User: The target is the antibiotic biosynthesis monooxygenase from Cupriavidus sp. SK-4: MGVNAMPGSGTVIMTTDLRIKENEEQAAIGILDALAASSRAEQGCVSYCYYRAKGDKATYFLLEKWEDKAAFARHRESAHLRSGLDALAALWELPPAFKAWIEA

The starting design is a 73-residue minibinder: EEEALRIAERWAERIVEQLRELRESYRDNDDDNDDDDDEFTEEDVEDILDMFIRLFLSLIKYVVKLMEEEERR

The predicted pose of the binder on its target:
Amino acid sequence: MGVNAMPGSGTVIMTTDLRIKENEEQAAIGILDALAASSRAEQGCVSYCYYRAKGDKATYFLLEKWEDKAAFARHRESAHLRSGLDALAALWELPPAFKAWIEA
Amino acid sequence: EEEALRIAERWAERIVEQLRELRESYRDNDDDNDDDDDEFTEEDVEDILDMFIRLFLSLIKYVVKLMEEEERR
Repeated sequence: MGVNAMPGSGTVIMTTDLRIKENEEQAAIGILDALAASSRAEQGCVSYCYYRAKGDKATYFLLEKWEDKAAFARHRESAHLRSGLDALAALWELPPAFKAWIEA
Repeated sequence: EEEALRIAERWAERIVEQLRELRESYRDNDDDNDDDDDEFTEEDVEDILDMFIRLFLSLIKYVVKLMEEEERR
């Protein structure tokens, strides 16, 4: 296989800043856990992790890495992402903020 | 009540602001170095826009549910 012959096949690195409504943290954690588990099982998922800010139970940070843009595109079309976003929409204090990254 | 509409308006403003910043990032790529892997591409823009569309759909569904619940009370 000529893997090195595929232009634009670089790793996709995305972060998401989340702020959850007061008293909805348990529900948000349940949804994020399920979303992360399903996402990690996808072909092409390099990592899918989320974290809570120290001392602030409402602030979360999601870091995801995908092997290439095709893997990320399949993730965006998945039922588990759609369901996760729909469930989280009631729990967000502010809309999520997305950011794309490259290796430094 | 009107609270659902205020929430929707505030979120829409924030999303529009992020879309403007995305468009500016794409236009700022005309710095003549075509070998710079730091540049946003059309595929990068499409990927991020797709995430915003999916986010926006979920927010609209939530607002609609909220308006329906307020109506029942």

Where do they meet?

Advisor: The binder's second helix lies across the target's Phe72, Leu81, Leu85, Trp92 and Phe98, with salt bridges to the target's Lys69, Arg76 and Asp86. Its first helix meets the target loop around Pro95. Every structure and binding effect here is a computed prediction, not a measurement.

User: What does R54Y+L55E do to the starting design?

Advisor: It is predicted to diminish binding sharply and is dropped. The binder's Arg54 hydrogen-bonds to the backbone of the target's Arg76, while Leu55 rests against the target's Trp92, Pro96 and Phe98. The variant has no reliable placement. Burying a charge in that hydrophobic patch is probably costly, though either substitution could be responsible.

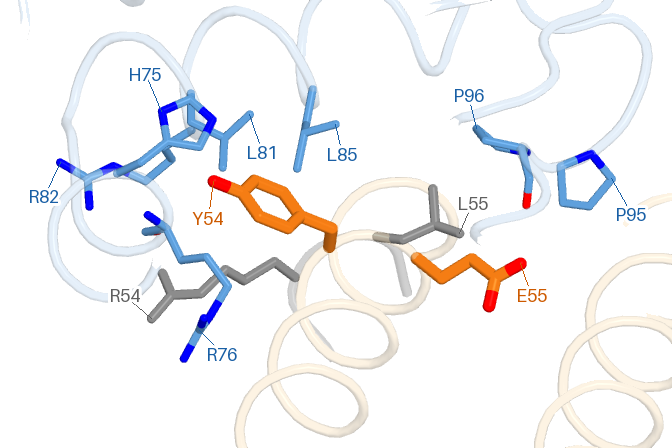
R54Y+L55E laid onto the earlier design's pose, with old side chains gray, new ones orange and target residues, including Arg76, Leu85 and Pro96, blue. In every panel, a dashed line is a polar contact in that particular model; a bond that most other predictions lack is treated as absent in the text.

User: What about Y62N?

Advisor: It comes out behind in the prediction, so Tyr62 stays. That ring covers the target's Ala89 and Ala90 and hydrogen-bonds to its Lys21. With asparagine, the binder's position becomes uncertain, perhaps because a short amide cannot cover the same surface.

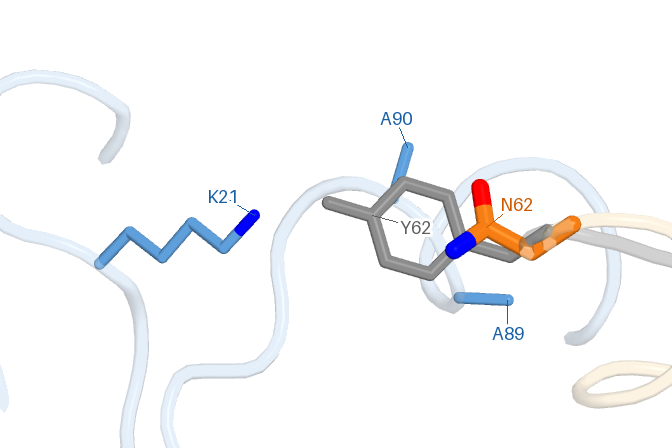
Y62N with the target's Lys21, Ala89 and Ala90.

User: And S58A?

Advisor: This is predicted to boost binding, giving the best design so far. Serine touches the target's Leu85 and hydrogen-bonds to its Asp86; alanine keeps only the Leu85 contact. A methyl group suits a leucine neighbor and favors a helix, which may outweigh the lost bond.

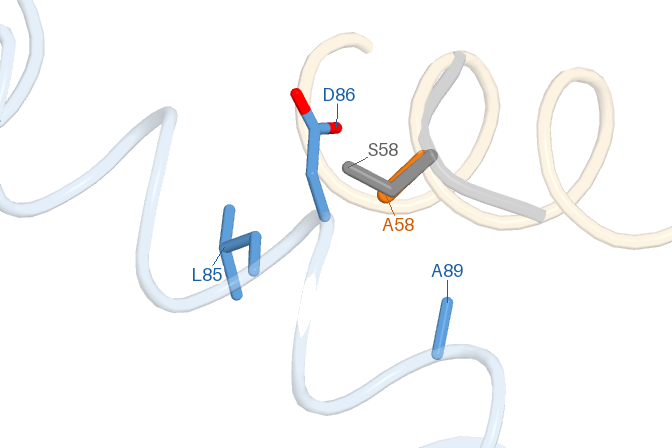
S58A with the target's Leu85, Asp86 and Ala89.

User: With Ala58 in place, how does F52V+K61Y fare?

Advisor: The pair falls behind the best design so far in the prediction and is discarded. Valine still touches the target's Phe98, as phenylalanine does, but tyrosine gives up Lys61's salt bridge to the target's Asp86 and finds no lasting partner. That loss is a plausible cause, though the effects are not separated.

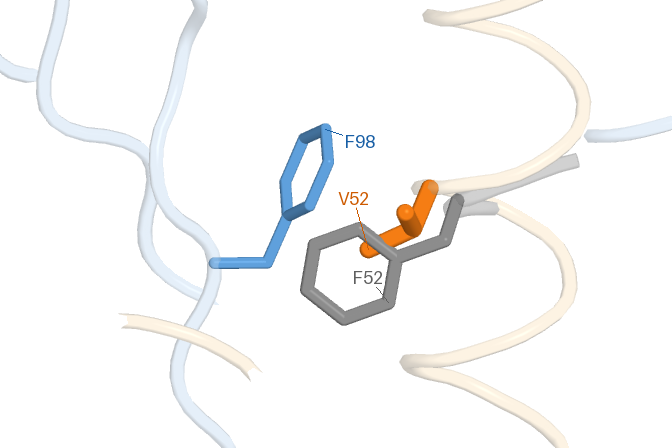
The F52V substitution with the target's Phe98.

User: What happens with A58R?

Advisor: Predicted binding diminishes greatly, and Ala58 remains. Alanine sits against the target's Leu85, whereas the arginine variant has no dependable docked position. The target's acidic Asp86 is nearby, but there seems to be too little room for a long, charged side chain.

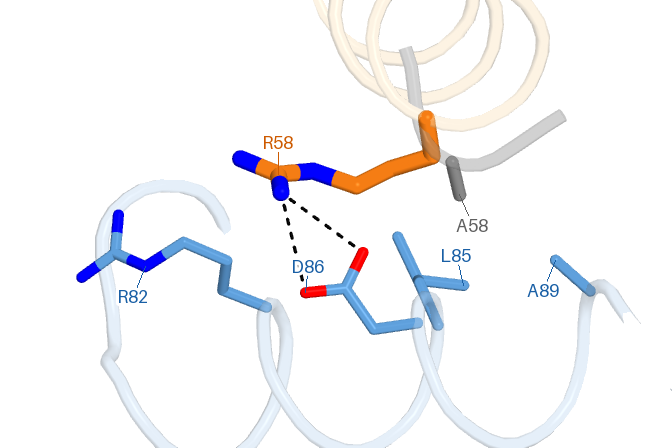
A58R with the target's Arg82, Leu85, Asp86 and Ala89.

User: How about F52N?

Advisor: The prediction is essentially level, so it is not adopted. Asparagine retains the contact with the target's Phe98, while the binder's Asp47 shifts some close contact from the target's Arg76 to Lys69. Position 52 apparently does not require a ring.

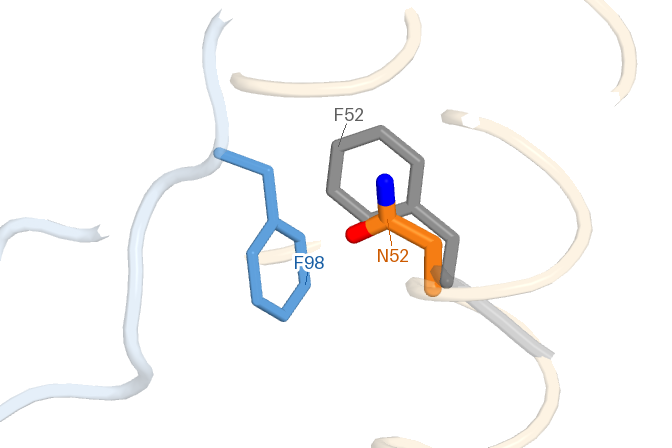
F52N with the target's Phe98.

User: And F52Y+L55A?

Advisor: Together they come out ahead in the prediction and become the best design so far. Tyr52 keeps the contact with the target's Phe98, hydrogen-bonds to its backbone and reaches Ala97. Ala55 still touches the target's Trp92 and Phe98 but leaves Pro96.

Elsewhere, the binder's Trp11 and Ile48 gain contacts with the target's Leu94 and Ala100, respectively, while its Gln18 loses a bond to the Phe98 backbone. The smaller residue may let the helix settle so that tyrosine reaches the strand, but neither substitution can take the credit alone.

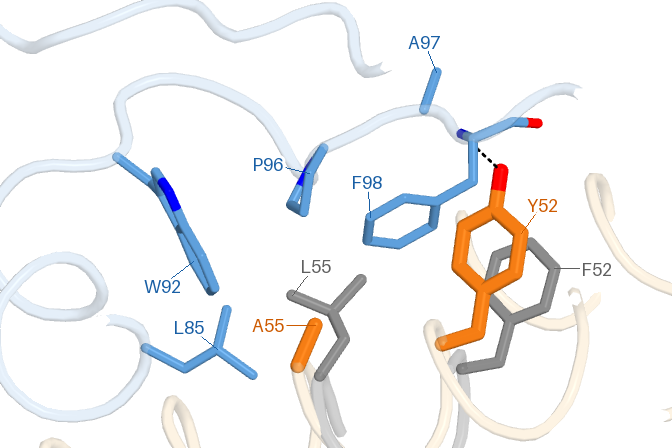
F52Y+L55A with the target's Trp92, Pro96, Ala97 and Phe98.

User: Building on that, what does L59Q do?

Advisor: It makes no real difference to predicted binding, and Leu59 stays. Leucine only grazes the target's Ala89; glutamine hydrogen-bonds to that residue's backbone and to the target's Trp92. The binder's Ala55 and Trp11 each lose a contact, however. New hydrogen bonds need not bring a net gain, since polar groups must shed water to form them.

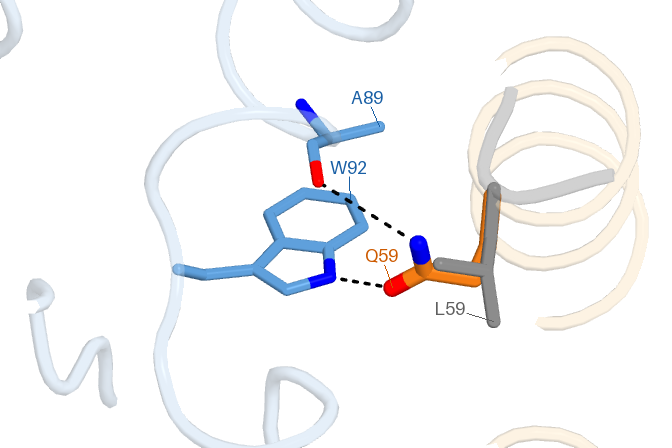
L59Q with the target's Ala89 and Trp92.

User: What about M51Y+Y62A?

Advisor: This variant is predicted to diminish binding and is set aside. The binder's Met51 nestles among the target's Phe72, Arg76, Leu81 and Phe98. Tyrosine keeps those neighbors, reaches the target's Met14 and hydrogen-bonds to its Glu64 and His75. Ala62 still meets the target's Ala89 and Ala90, with a much smaller side chain. Given Y62N, losing that ring could be the cost, but crowding at position 51 is also possible.

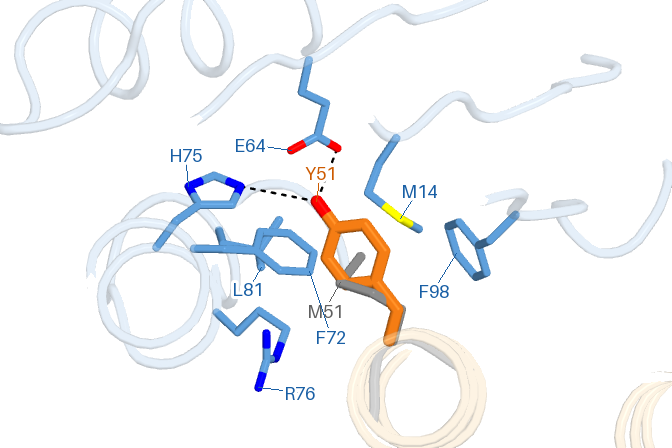
The M51Y substitution with the target's Met14, Glu64, Phe72, His75, Arg76, Leu81 and Phe98.

User: How does R54K compare?

Advisor: It ties with the best design so far in the prediction and is not kept. The binder's Arg54 by now forms a salt bridge with the target's Glu77. Lysine preserves that and still lies along the target's Arg76, though without the backbone hydrogen bond. Length and positive charge may matter more than that bond.

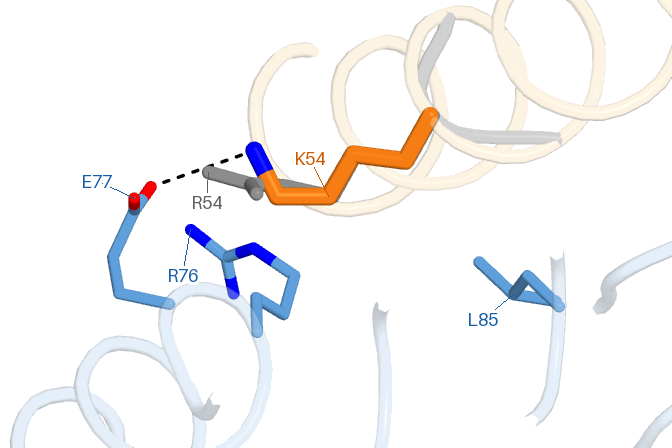
R54K with the target's Arg76, Glu77 and Leu85.

User: And K61N+Y62D?

Advisor: The prediction puts the pair behind, so neither is carried forward. Asn61 only brushes the target's Asp86, where lysine forms a salt bridge. Asp62 touches the target's Ala90 but loses Ala89, and brings negative charge to a nonpolar patch. Either could contribute.

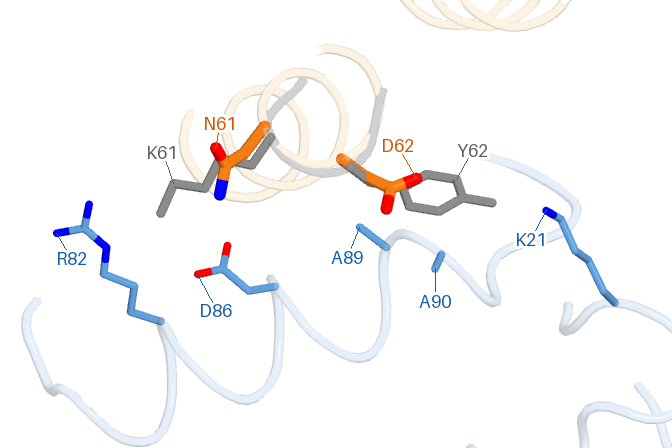
K61N+Y62D with the target's Lys21, Arg82, Asp86, Ala89 and Ala90.

User: What is the effect of R54S?

Advisor: Serine is predicted to diminish binding, so Arg54 is retained. The contacts with the target's Arg76 and Glu77 disappear, leaving only glancing ones with its Arg82 and Leu85. Taken with the lysine result, this suggests that the position needs a long, positive side chain.

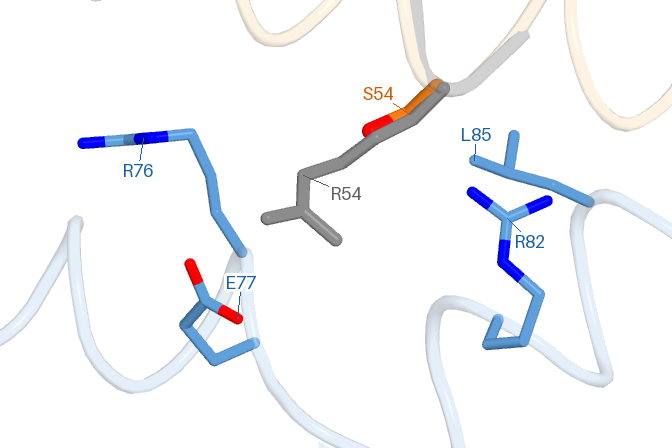
R54S with the target's Arg76, Glu77, Arg82 and Leu85.

User: What about R14I, in the first helix?

Advisor: Predicted binding holds steady, and the substitution is left out. Both side chains lean on the target's Pro95, so this contact probably depends on carbon atoms rather than charge.

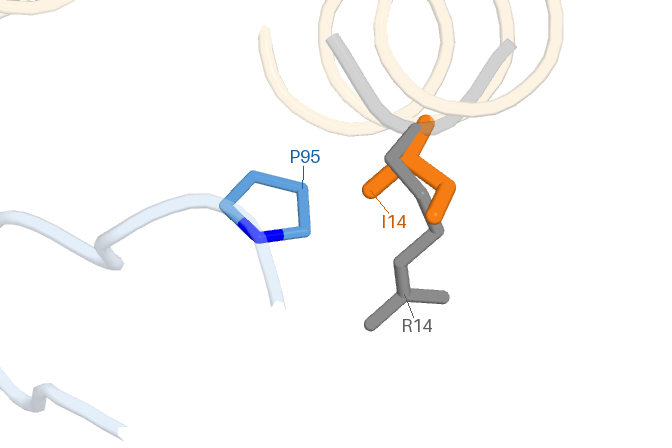
R14I with the target's Pro95.

User: And D38I+D50Q?

Advisor: The pair comes out about even in the prediction and is not taken up. In the binder's loop, isoleucine touches the target's Ile102 just as aspartate does. Gln50 stays against the target's Arg76 but loses the salt bridge. That bridge may be dispensable, unless the two substitutions offset each other.

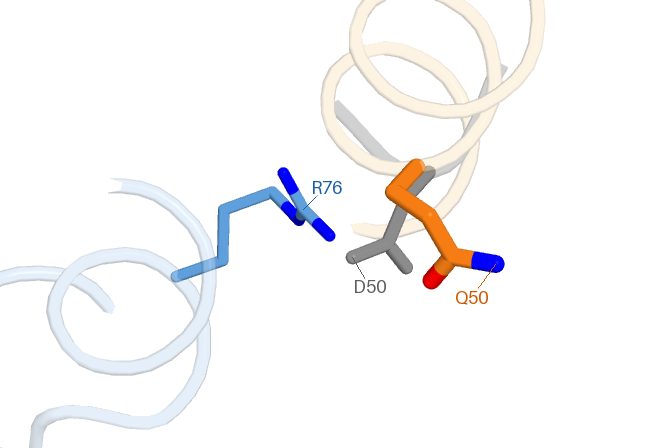
The D50Q substitution with the target's Arg76.

User: How does W11N fare?

Advisor: It is predicted to boost binding substantially, making this the best design so far. Tryptophan spreads over the target's Trp92, Leu94, Pro95 and Pro96. Asparagine still touches Leu94 and Pro95, and hydrogen-bonds to the Trp92 backbone.

The binder's Ile7 now reaches the target's Lys21, and its Leu59 replaces Ala55 against the target's Trp92. A compact amide may suit the loop's exposed backbone and let the helices settle better than a bulky ring does.

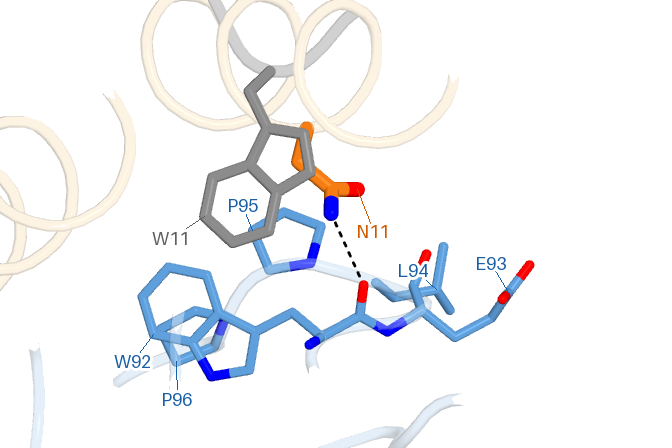
W11N with the target's loop from Trp92 to Pro96.

User: With Asn11 included, what does Q18Y do?

Advisor: The prediction scarcely moves, and Gln18 stays. Glutamine skims the target's Pro96 and Ala97; tyrosine lies against both and against Pro95, bonding to the Pro95 backbone. Meanwhile, the binder's Asn11 trades its backbone bond for another hydrogen bond to the target's Trp92 and leaves Leu94, and the binder's Ile7 loses its contact. Gains and losses may cancel.

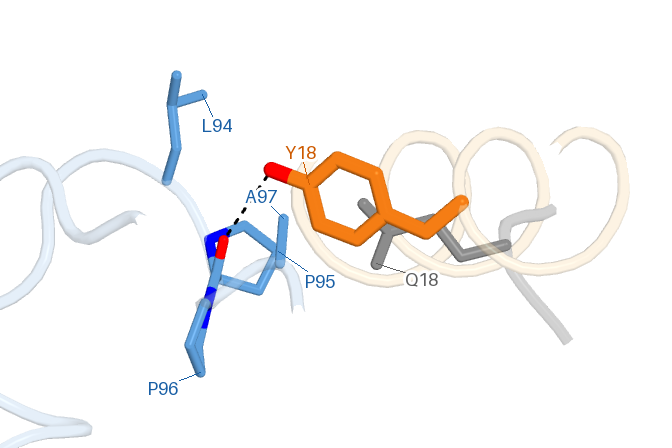
Q18Y with the target's Leu94, Pro95, Pro96 and Ala97.

User: And N11H?

Advisor: Histidine comes out behind in the prediction, so Asn11 remains. It touches the target's Trp92, Leu94 and Pro95 but lacks asparagine's hydrogen bond. The binder's Ile7 contact and Arg54 salt bridge also go. Like tryptophan, this ring seems a poorer fit to the loop than a small amide.

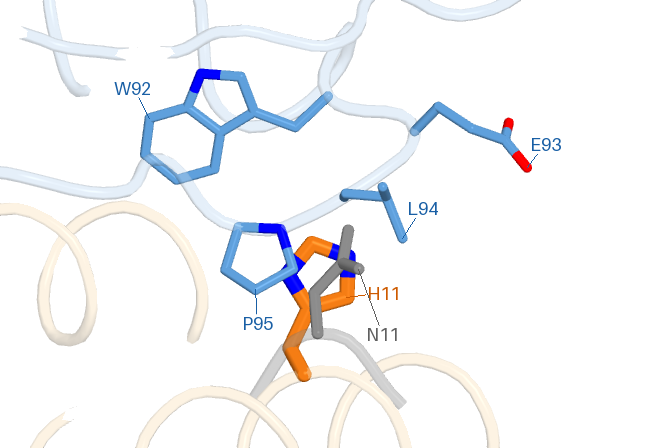
N11H with the target's Trp92, Glu93, Leu94 and Pro95.

User: What about L59V?

Advisor: Predicted binding is largely unchanged, and the substitution is not adopted. Valine touches the target's Trp92 as leucine does, and the binder's Asn11 and Ile7 shift much as with Q18Y. Together with L59Q, this suggests a tolerant position.

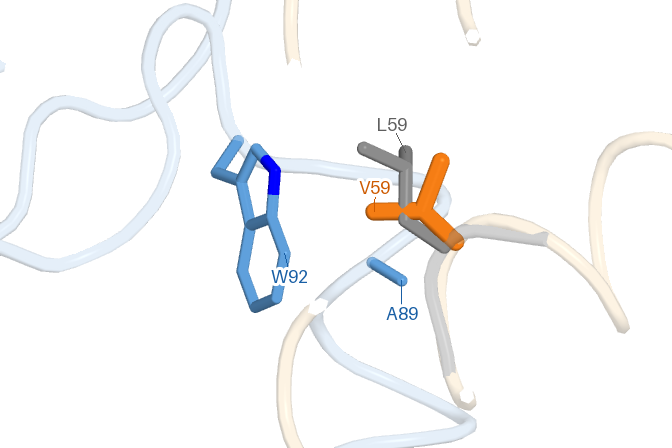
L59V with the target's Ala89 and Trp92.

User: Which design is best overall?

Advisor: The one carrying W11N+F52Y+L55A+S58A, which comes out far ahead of the start and has a confidently predicted interface: EEEALRIAERNAERIVEQLRELRESYRDNDDDNDDDDDEFTEEDVEDILDMYIRAFLALIKYVVKLMEEEERR

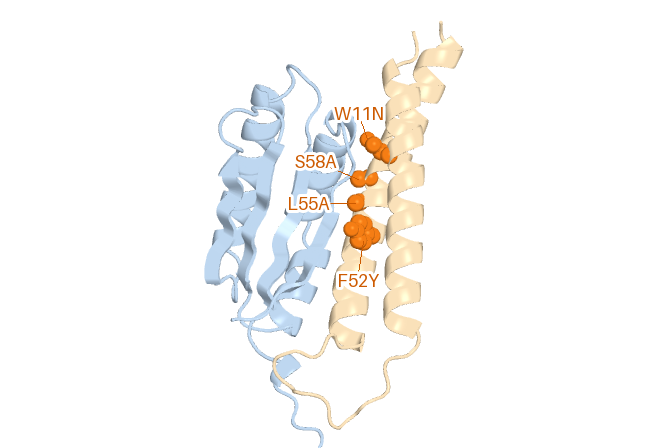
The final complex, with the target pale blue, the binder pale orange and side chains that differ from the start as orange spheres.

User: What does this target want from a binder?

Advisor: The predictions favor small side chains at two close approaches: Asn11, hydrogen-bonding to the target's Trp92, and Ala58 against its Leu85. They favor Tyr52 and Ala55 as a pair beside the target's Phe98, a long positive residue at 54 for the target's Glu77, and Tyr62 over its Ala89 and Ala90.

The best design also keeps Met51 in the hydrophobic pocket and Lys61 opposite the target's Asp86, though these are only changed in pairs. Its Asp44 and Asp47, which face the target's Lys69 and Arg76, are untested. Binder positions 14, 18 and 59 look more forgiving.

The predictions argue against bulky rings at 11, arginine at 58, short replacements at 54 or 62 and, less certainly, a charge at 55. Extra contacts alone do not reliably boost predicted binding.